# Substitutions in a minibinder against an Acinetobacter flavodoxin domain-containing protein

The target was a flavodoxin domain-containing protein from Acinetobacter, possibly a single domain of it.

Target sequence: ALLFFAAPYIDQNAKPWLITYATQTGVAEQLAWSTATSLQEAHQPVQVKSVQQLTEADLQQHEQILFVISTYGTGEAPDLASNFAKKLLKTNLELQHVKYAVLALGSKEYPDTYCSFGHTVDEWLKNNGAKAFFDIIEVDNANPADIQNWNQALVKATKLDLHAVNIEK

Starting binder: DDAEDAGMTEEERRARAERQRRMLTAMALQLYANYAGTPVGEEIRALMEEFLQVDPLSRRATRRFRRKLKALRDKAEAQ

The predicted pose of the binder on its target:
Amino acid sequence: ALLFFAAPYIDQNAKPWLITYATQTGVAEQLAWSTATSLQEAHQPVQVKSVQQLTEADLQQHEQILFVISTYGTGEAPDLASNFAKKLLKTNLELQHVKYAVLALGSKEYPDTYCSFGHTVDEWLKNNGAKAFFDIIEVDNANPADIQNWNQALVKATKLDLHAVNIEK
Amino acid sequence: DDAEDAGMTEEERRARAERQRRMLTAMALQLYANYAGTPVGEEIRALMEEFLQVDPLSRRATRRFRRKLKALRDKAEAQ
Repeated sequence: ALLFFAAPYIDQNAKPWLITYATQTGVAEQLAWSTATSLQEAHQPVQVKSVQQLTEADLQQHEQILFVISTYGTGEAPDLASNFAKKLLKTNLELQHVKYAVLALGSKEYPDTYCSFGHTVDEWLKNNGAKAFFDIIEVDNANPADIQNWNQALVKATKLDLHAVNIEK
Repeated sequence: DDAEDAGMTEEERRARAERQRRMLTAMALQLYANYAGTPVGEEIRALMEEFLQVDPLSRRATRRFRRKLKALRDKAEAQ
């Protein structure tokens, strides 16, 4: 019975991943957890946190961080990420130890602010010395083809045999 | 539930359900570890045990589990 719920084998020598998300409707959270599952199935230790729970210590203690970031229609942070936007993103940190990638969610129905919060996060990371695994990847309205760009980029960057990330409606 | 499964093979439906279940299990296990020893942690454990008794291919039961798990997460994070 519990075997169906059993966590996959995790390589205790692998560097841990942190995946953090900012979500308005739950889509970013689902993508963060789908990504985490793919990494765990590749035997990687993974932790997932909303940006609401993200601390400076988290950024200092992880060398591999994935950001899954929604933009609210007016270009602002989702309501649940406002503390992150107002406090952590306004600090100066030393993140030269961090490799990262950003998956930015938005909607082209709002072209002037399309994925703008994801880009704000990406710029902040670069300004604080973090190194991107690859360029920011944008997803229009949870489009599956755009999500496949994330899948492909992660496989290329990590060289892991990762199962495809998807969204359940 | 069945409208989204139109055109899928039985193998594809099973793989989709198994992947969804693994994702929710990963979320539940992490949440339980974060709140173990608290009342909400016990609620999470009980929810996981309840879900083990359900048809793993039921999309309706899986959506119900997801909703309940997110509610417990929200409860835990509000404390």

All structures and binding effects here are computed predictions, plausible perhaps, but not measured.

## Binder helices 3 and 1

Trial 1, Asp74→Arg in helix 3, was disfavored by the calculation. Neither side chain touched the target steadily. Elsewhere, binder Arg66 reached target Glu168, while packing on target Phe5, Ala7 and Glu41 diminished, so any effect was presumably indirect.

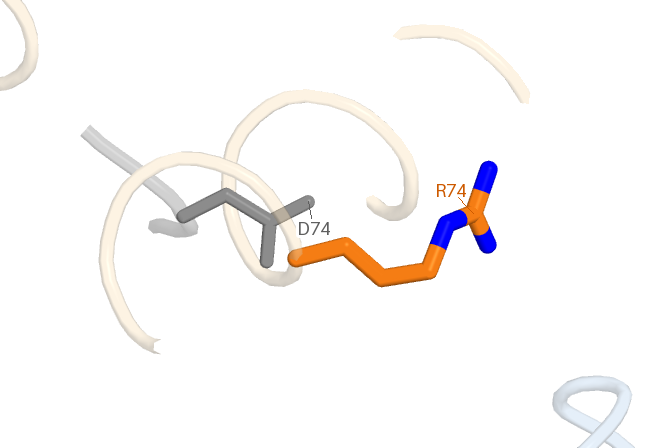
Asp74→Arg, with the old side chain gray and the new one orange; target residues, blue in close-ups, are too distant to appear. Dashes in these pictures mark polar contacts in a single prediction; the discussion ignores those that don't recur across predictions.

In trial 2, Thr25→Phe in helix 1 gave a poorer predicted binder. Threonine had packed against target Phe5, whereas the phenylalanine could not be placed reliably. The ring may have been too bulky for this spot.

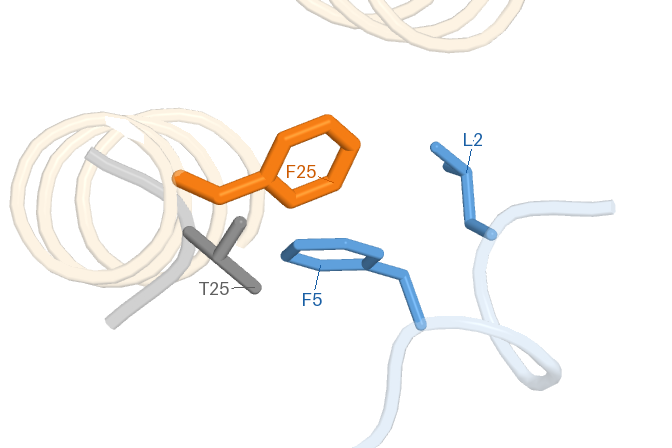
Thr25→Phe with target Leu2 and Phe5.

## Helix 1 and the target's N-terminal loop

The calculation favored Leu29→Arg in trial 3, and this design became the current lead. Leucine had rested against target Ala7. Arginine lay along target Phe5, Ala6 and Ala7, hydrogen-bonding to the Phe5 backbone and to Gln40. Its long stem and polar tip seemed suited to a loop offering both nonpolar surface and exposed backbone. Binder Arg19 also gained a salt bridge to target Glu168.

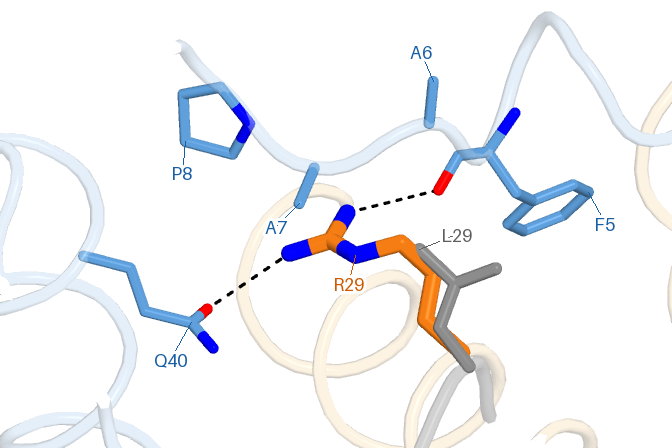
Leu29→Arg with target Phe5 through Pro8 and Gln40.

Trial 4, Arg29→Val, produced a poorer predicted binder than the current lead. The short, nonpolar valine only grazed target Phe5 and could replace none of arginine's hydrogen bonds.

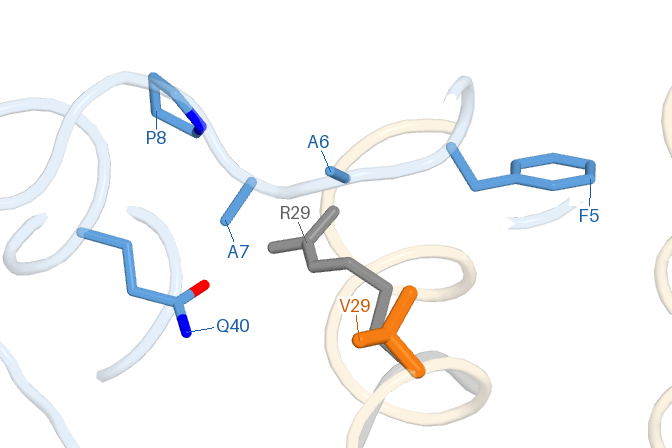
Arg29→Val with target Phe5 through Pro8 and Gln40.

Arg29→Met, in trial 5, was disfavored by the calculation. Methionine is long and flexible, yet it too merely brushed target Phe5, suggesting that length without a polar tip was insufficient.

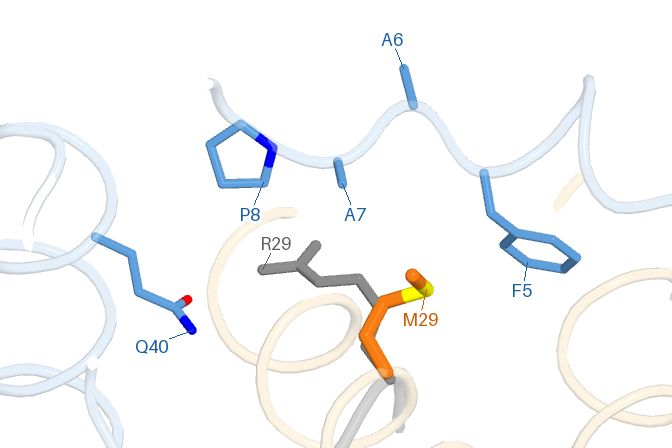
Arg29→Met beside target Phe5 through Pro8 and Gln40.

With Arg29→Phe, trial 6 yielded a far poorer predicted binder. The ring made no lasting contact with the target. Binder Arg19 left target Glu168 for hydrogen bonds with Ser34 and Ser38, which apparently did not compensate.

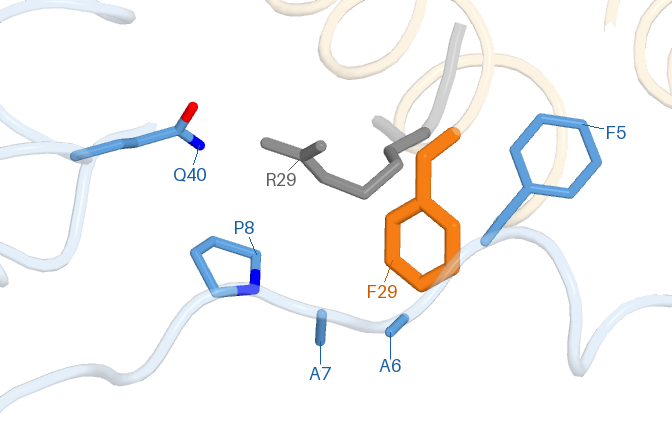
Arg29→Phe near target Phe5 through Pro8 and Gln40.

## Along helix 1

Trial 7, Arg19→Pro, was neither favored nor disfavored by the calculation, and the current lead was kept. The salt bridge to target Glu168 disappeared, and proline scarcely reached target Asn166. Binder Arg59 paired with Glu168 instead, perhaps offsetting the loss, although proline is usually a poor fit within a helix.

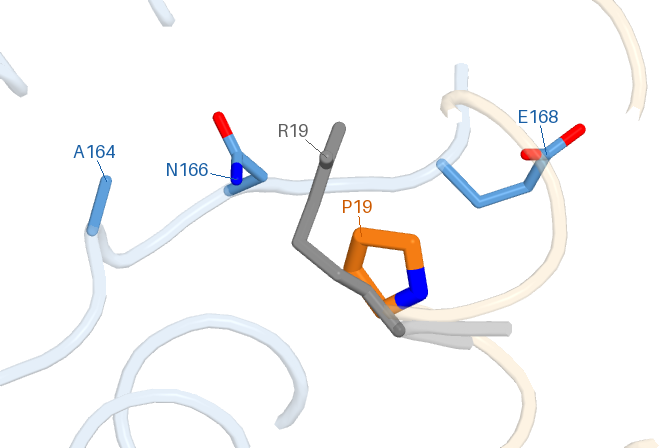
Arg19→Pro with target Ala164, Asn166 and Glu168.

Tyr32→Leu, in trial 8, left predicted binding about the same and was not retained. Neither residue had a consistent target contact, which fit the lack of effect.

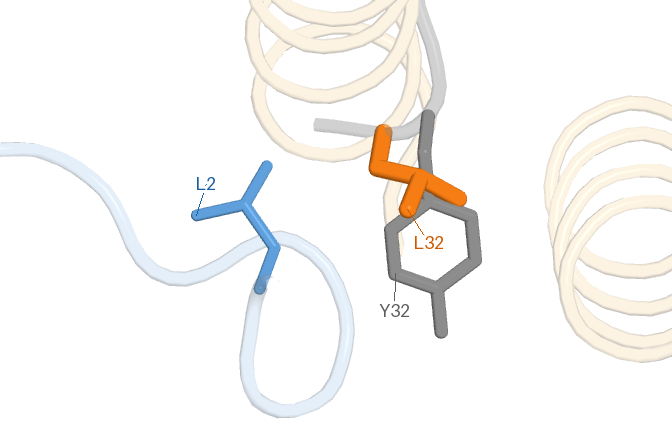
Tyr32→Leu with target Leu2.

In trial 9, Arg29→Lys was strongly disfavored by the calculation. Lysine kept the positive charge, packed on target Phe5 and hydrogen-bonded to the backbone of Phe4 and Ala6. It lost the bonds to Gln40 and the Phe5 backbone, and binder Arg19 lost its salt bridge to target Glu168. Arginine's broad guanidinium group thus seemed to matter more than charge alone, although the contacts did not explain why lysine fared worse than valine.

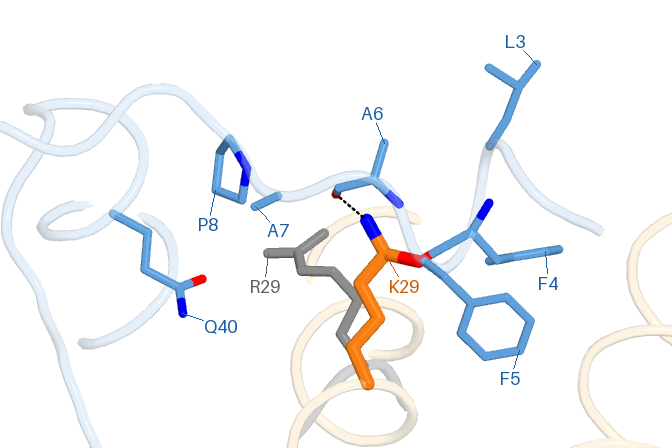
Arg29→Lys with target Leu3 through Pro8 and Gln40.

Trial 10, Arg29→Asp, gave a poorer predicted binder. Aspartate made only glancing contact with target Phe4 and Phe5. Short and negatively charged, it could neither stretch along the loop nor donate hydrogen bonds to backbone carbonyls.

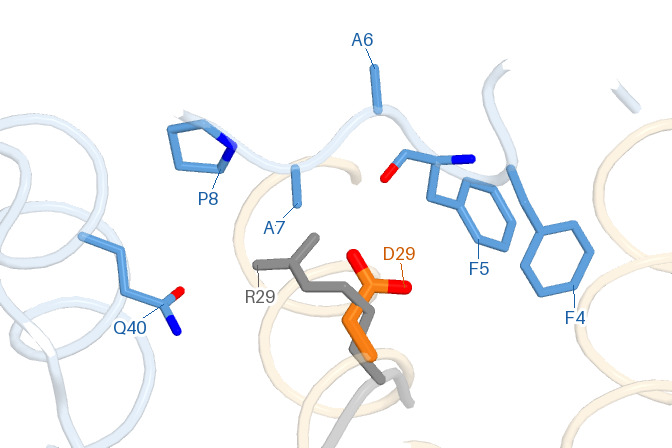
Arg29→Asp with target Phe4 through Pro8 and Gln40.

## The target's Trp33 helix and its surroundings

Ala26→Leu in helix 1 made a better predicted binder in trial 11 and joined Arg29 in the current lead. Alanine had touched only target Trp33, while leucine also packed against Ala36 and Gln40, probably filling unused space along that helix. Binder Met23 gained contact with target Thr37, and binder Arg59 replaced Arg19 as a partner of target Glu168.

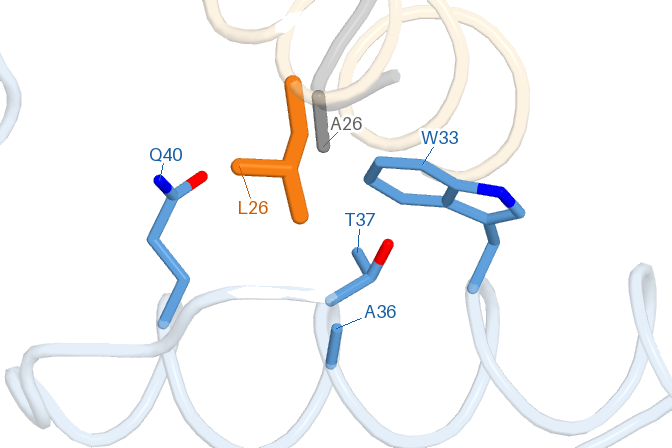
Ala26→Leu with target Trp33, Ala36, Thr37 and Gln40.

The calculation was essentially indifferent to Leu52→Phe in helix 2, so trial 12 left the current lead unchanged. Leucine had packed on target Phe4, and phenylalanine reached Phe5 as well. Either hydrophobic side chain appeared adequate.

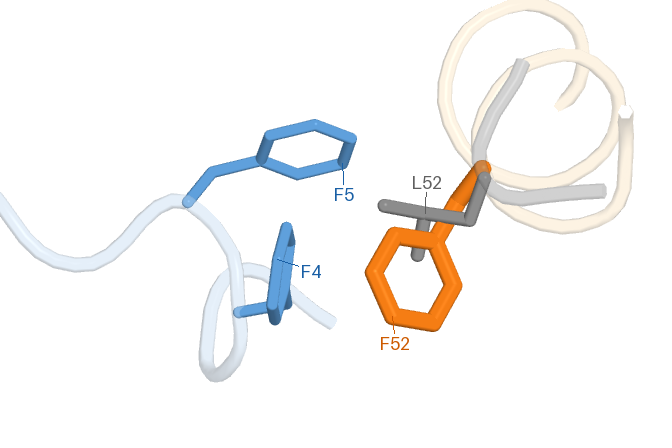
Leu52→Phe with target Phe4 and Phe5.

Trial 13 combined Met27→Arg with Arg29→Gln and was disfavored by the calculation. Binder Arg27 kept methionine's contact with target Trp33 and added a salt bridge to target Glu29. Binder Gln29 hardly touched target Phe5, against which arginine had still packed. Binder Arg16 and Arg59 also lost their salt bridges to target Glu168. The result matched earlier replacements of Arg29, but neither substitution could be blamed individually.

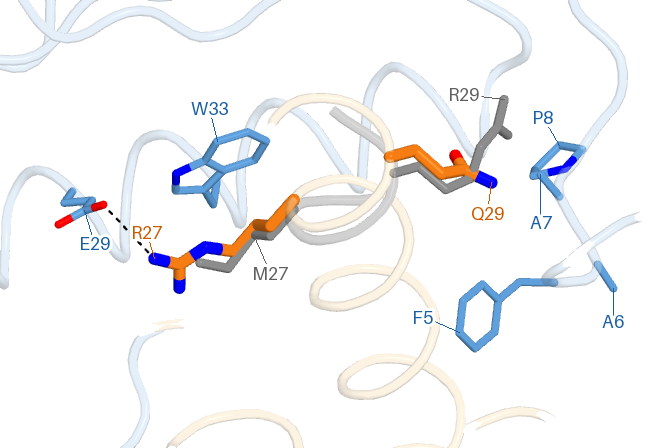
Met27→Arg and Arg29→Gln with target Phe5 through Pro8, Glu29 and Trp33.

In trial 14, Arg19→Met resulted in a poorer predicted binder. In the current lead, Arg19 hydrogen-bonded to target Ser34, Ser38 and the Ala164 backbone, packed on Thr37 and formed a salt bridge with Glu41. Methionine exchanged this polar network for contact with target His163. Proline may have been tolerated earlier because Arg19 then had only the replaceable Glu168 bridge to lose.

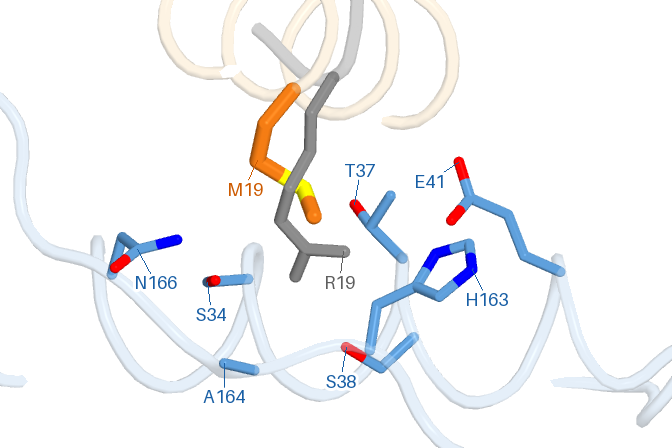
Arg19→Met with target Ser34, Thr37, Ser38, Glu41, His163, Ala164 and Asn166.

## Around target Phe5

Trial 15 paired Ala28→Leu in helix 1 with Asp74→Arg. The calculation favored the pair, and both entered the current lead. Ala28 had made no stable contact, whereas leucine packed against target Phe5. Binder Tyr32 and Met48 also gained contact with target Leu2, and binder Glu49 with target Ala1. Position 74 again stayed clear of the target. Since Asp74→Arg alone had been disfavored in the starting design, hydrophobic packing by Leu28 was the likelier cause, but that substitution was never tested alone.

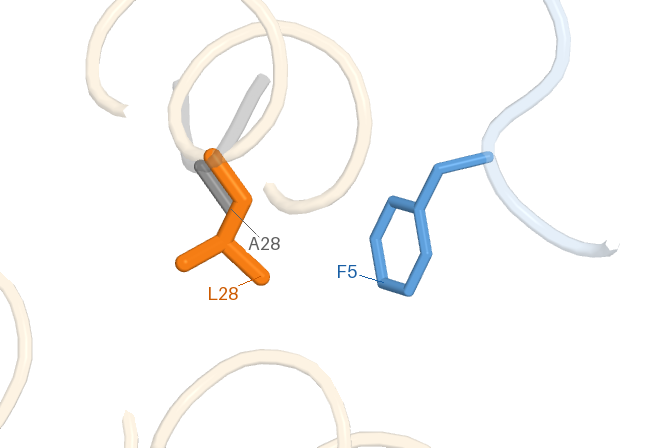
Ala28→Leu with target Phe5.

Thr25→His, in trial 16, was disfavored by the calculation. Histidine lost threonine's packing on target Phe5, and binder Tyr32 and Glu49 parted from target Leu2 and Ala1. As with phenylalanine, a ring seemed to fit poorly here.

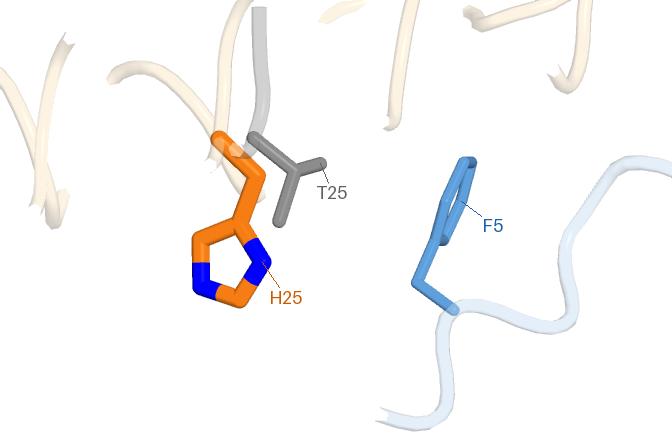
Thr25→His with target Phe5.

## The resulting interface

The best design was that of trial 15, carrying Ala26→Leu, Ala28→Leu, Leu29→Arg and Asp74→Arg. It was a far better predicted binder than the starting design, and its interface was modelled with confidence.

Final binder: DDAEDAGMTEEERRARAERQRRMLTLMLRQLYANYAGTPVGEEIRALMEEFLQVDPLSRRATRRFRRKLKALRRKAEAQ

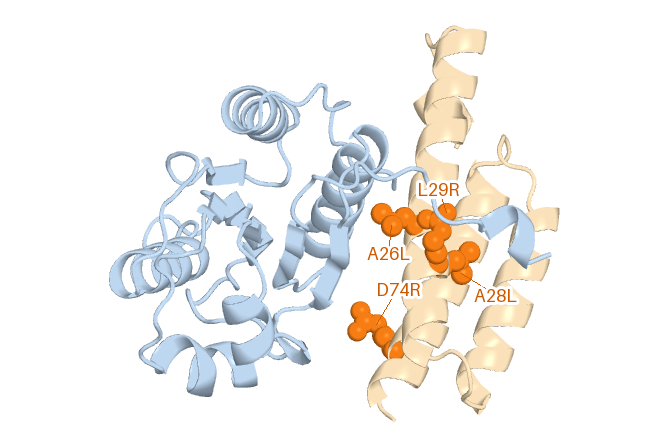
The final complex, with the target pale blue, the binder pale orange and side chains differing from the start as orange spheres.

The predictions favored a largely hydrophobic enclosure for the target's N-terminal residues. Binder Thr25, Leu28, Met48, Phe51 and Leu52 surrounded target Phe5, with Leu28 supported only as part of a pair. Position 52 accepted leucine or phenylalanine, while position 25 preferred compact threonine to either ring tried. Position 29 preferred arginine to every alternative tested. In the final model it retained the hydrogen bond to the target Phe5 backbone and packed on Ala7 and Pro8, although the Gln40 bond was gone.

Against target Trp33, the calculation favored leucine over alanine at binder position 26, flanked by Met23, Met27 and Gln30. At position 19 it preferred arginine to methionine, apparently for its polar contacts with target Ser34, Ser38 and Glu41. Binder Arg22, Arg59 and Arg73 paired with target Glu41, Glu168 and Glu29, respectively, but were not varied. The predictions argued against rings at position 25, removing the polar tip of an engaged Arg19, and replacing Arg29, especially with phenylalanine or even the like-charged lysine.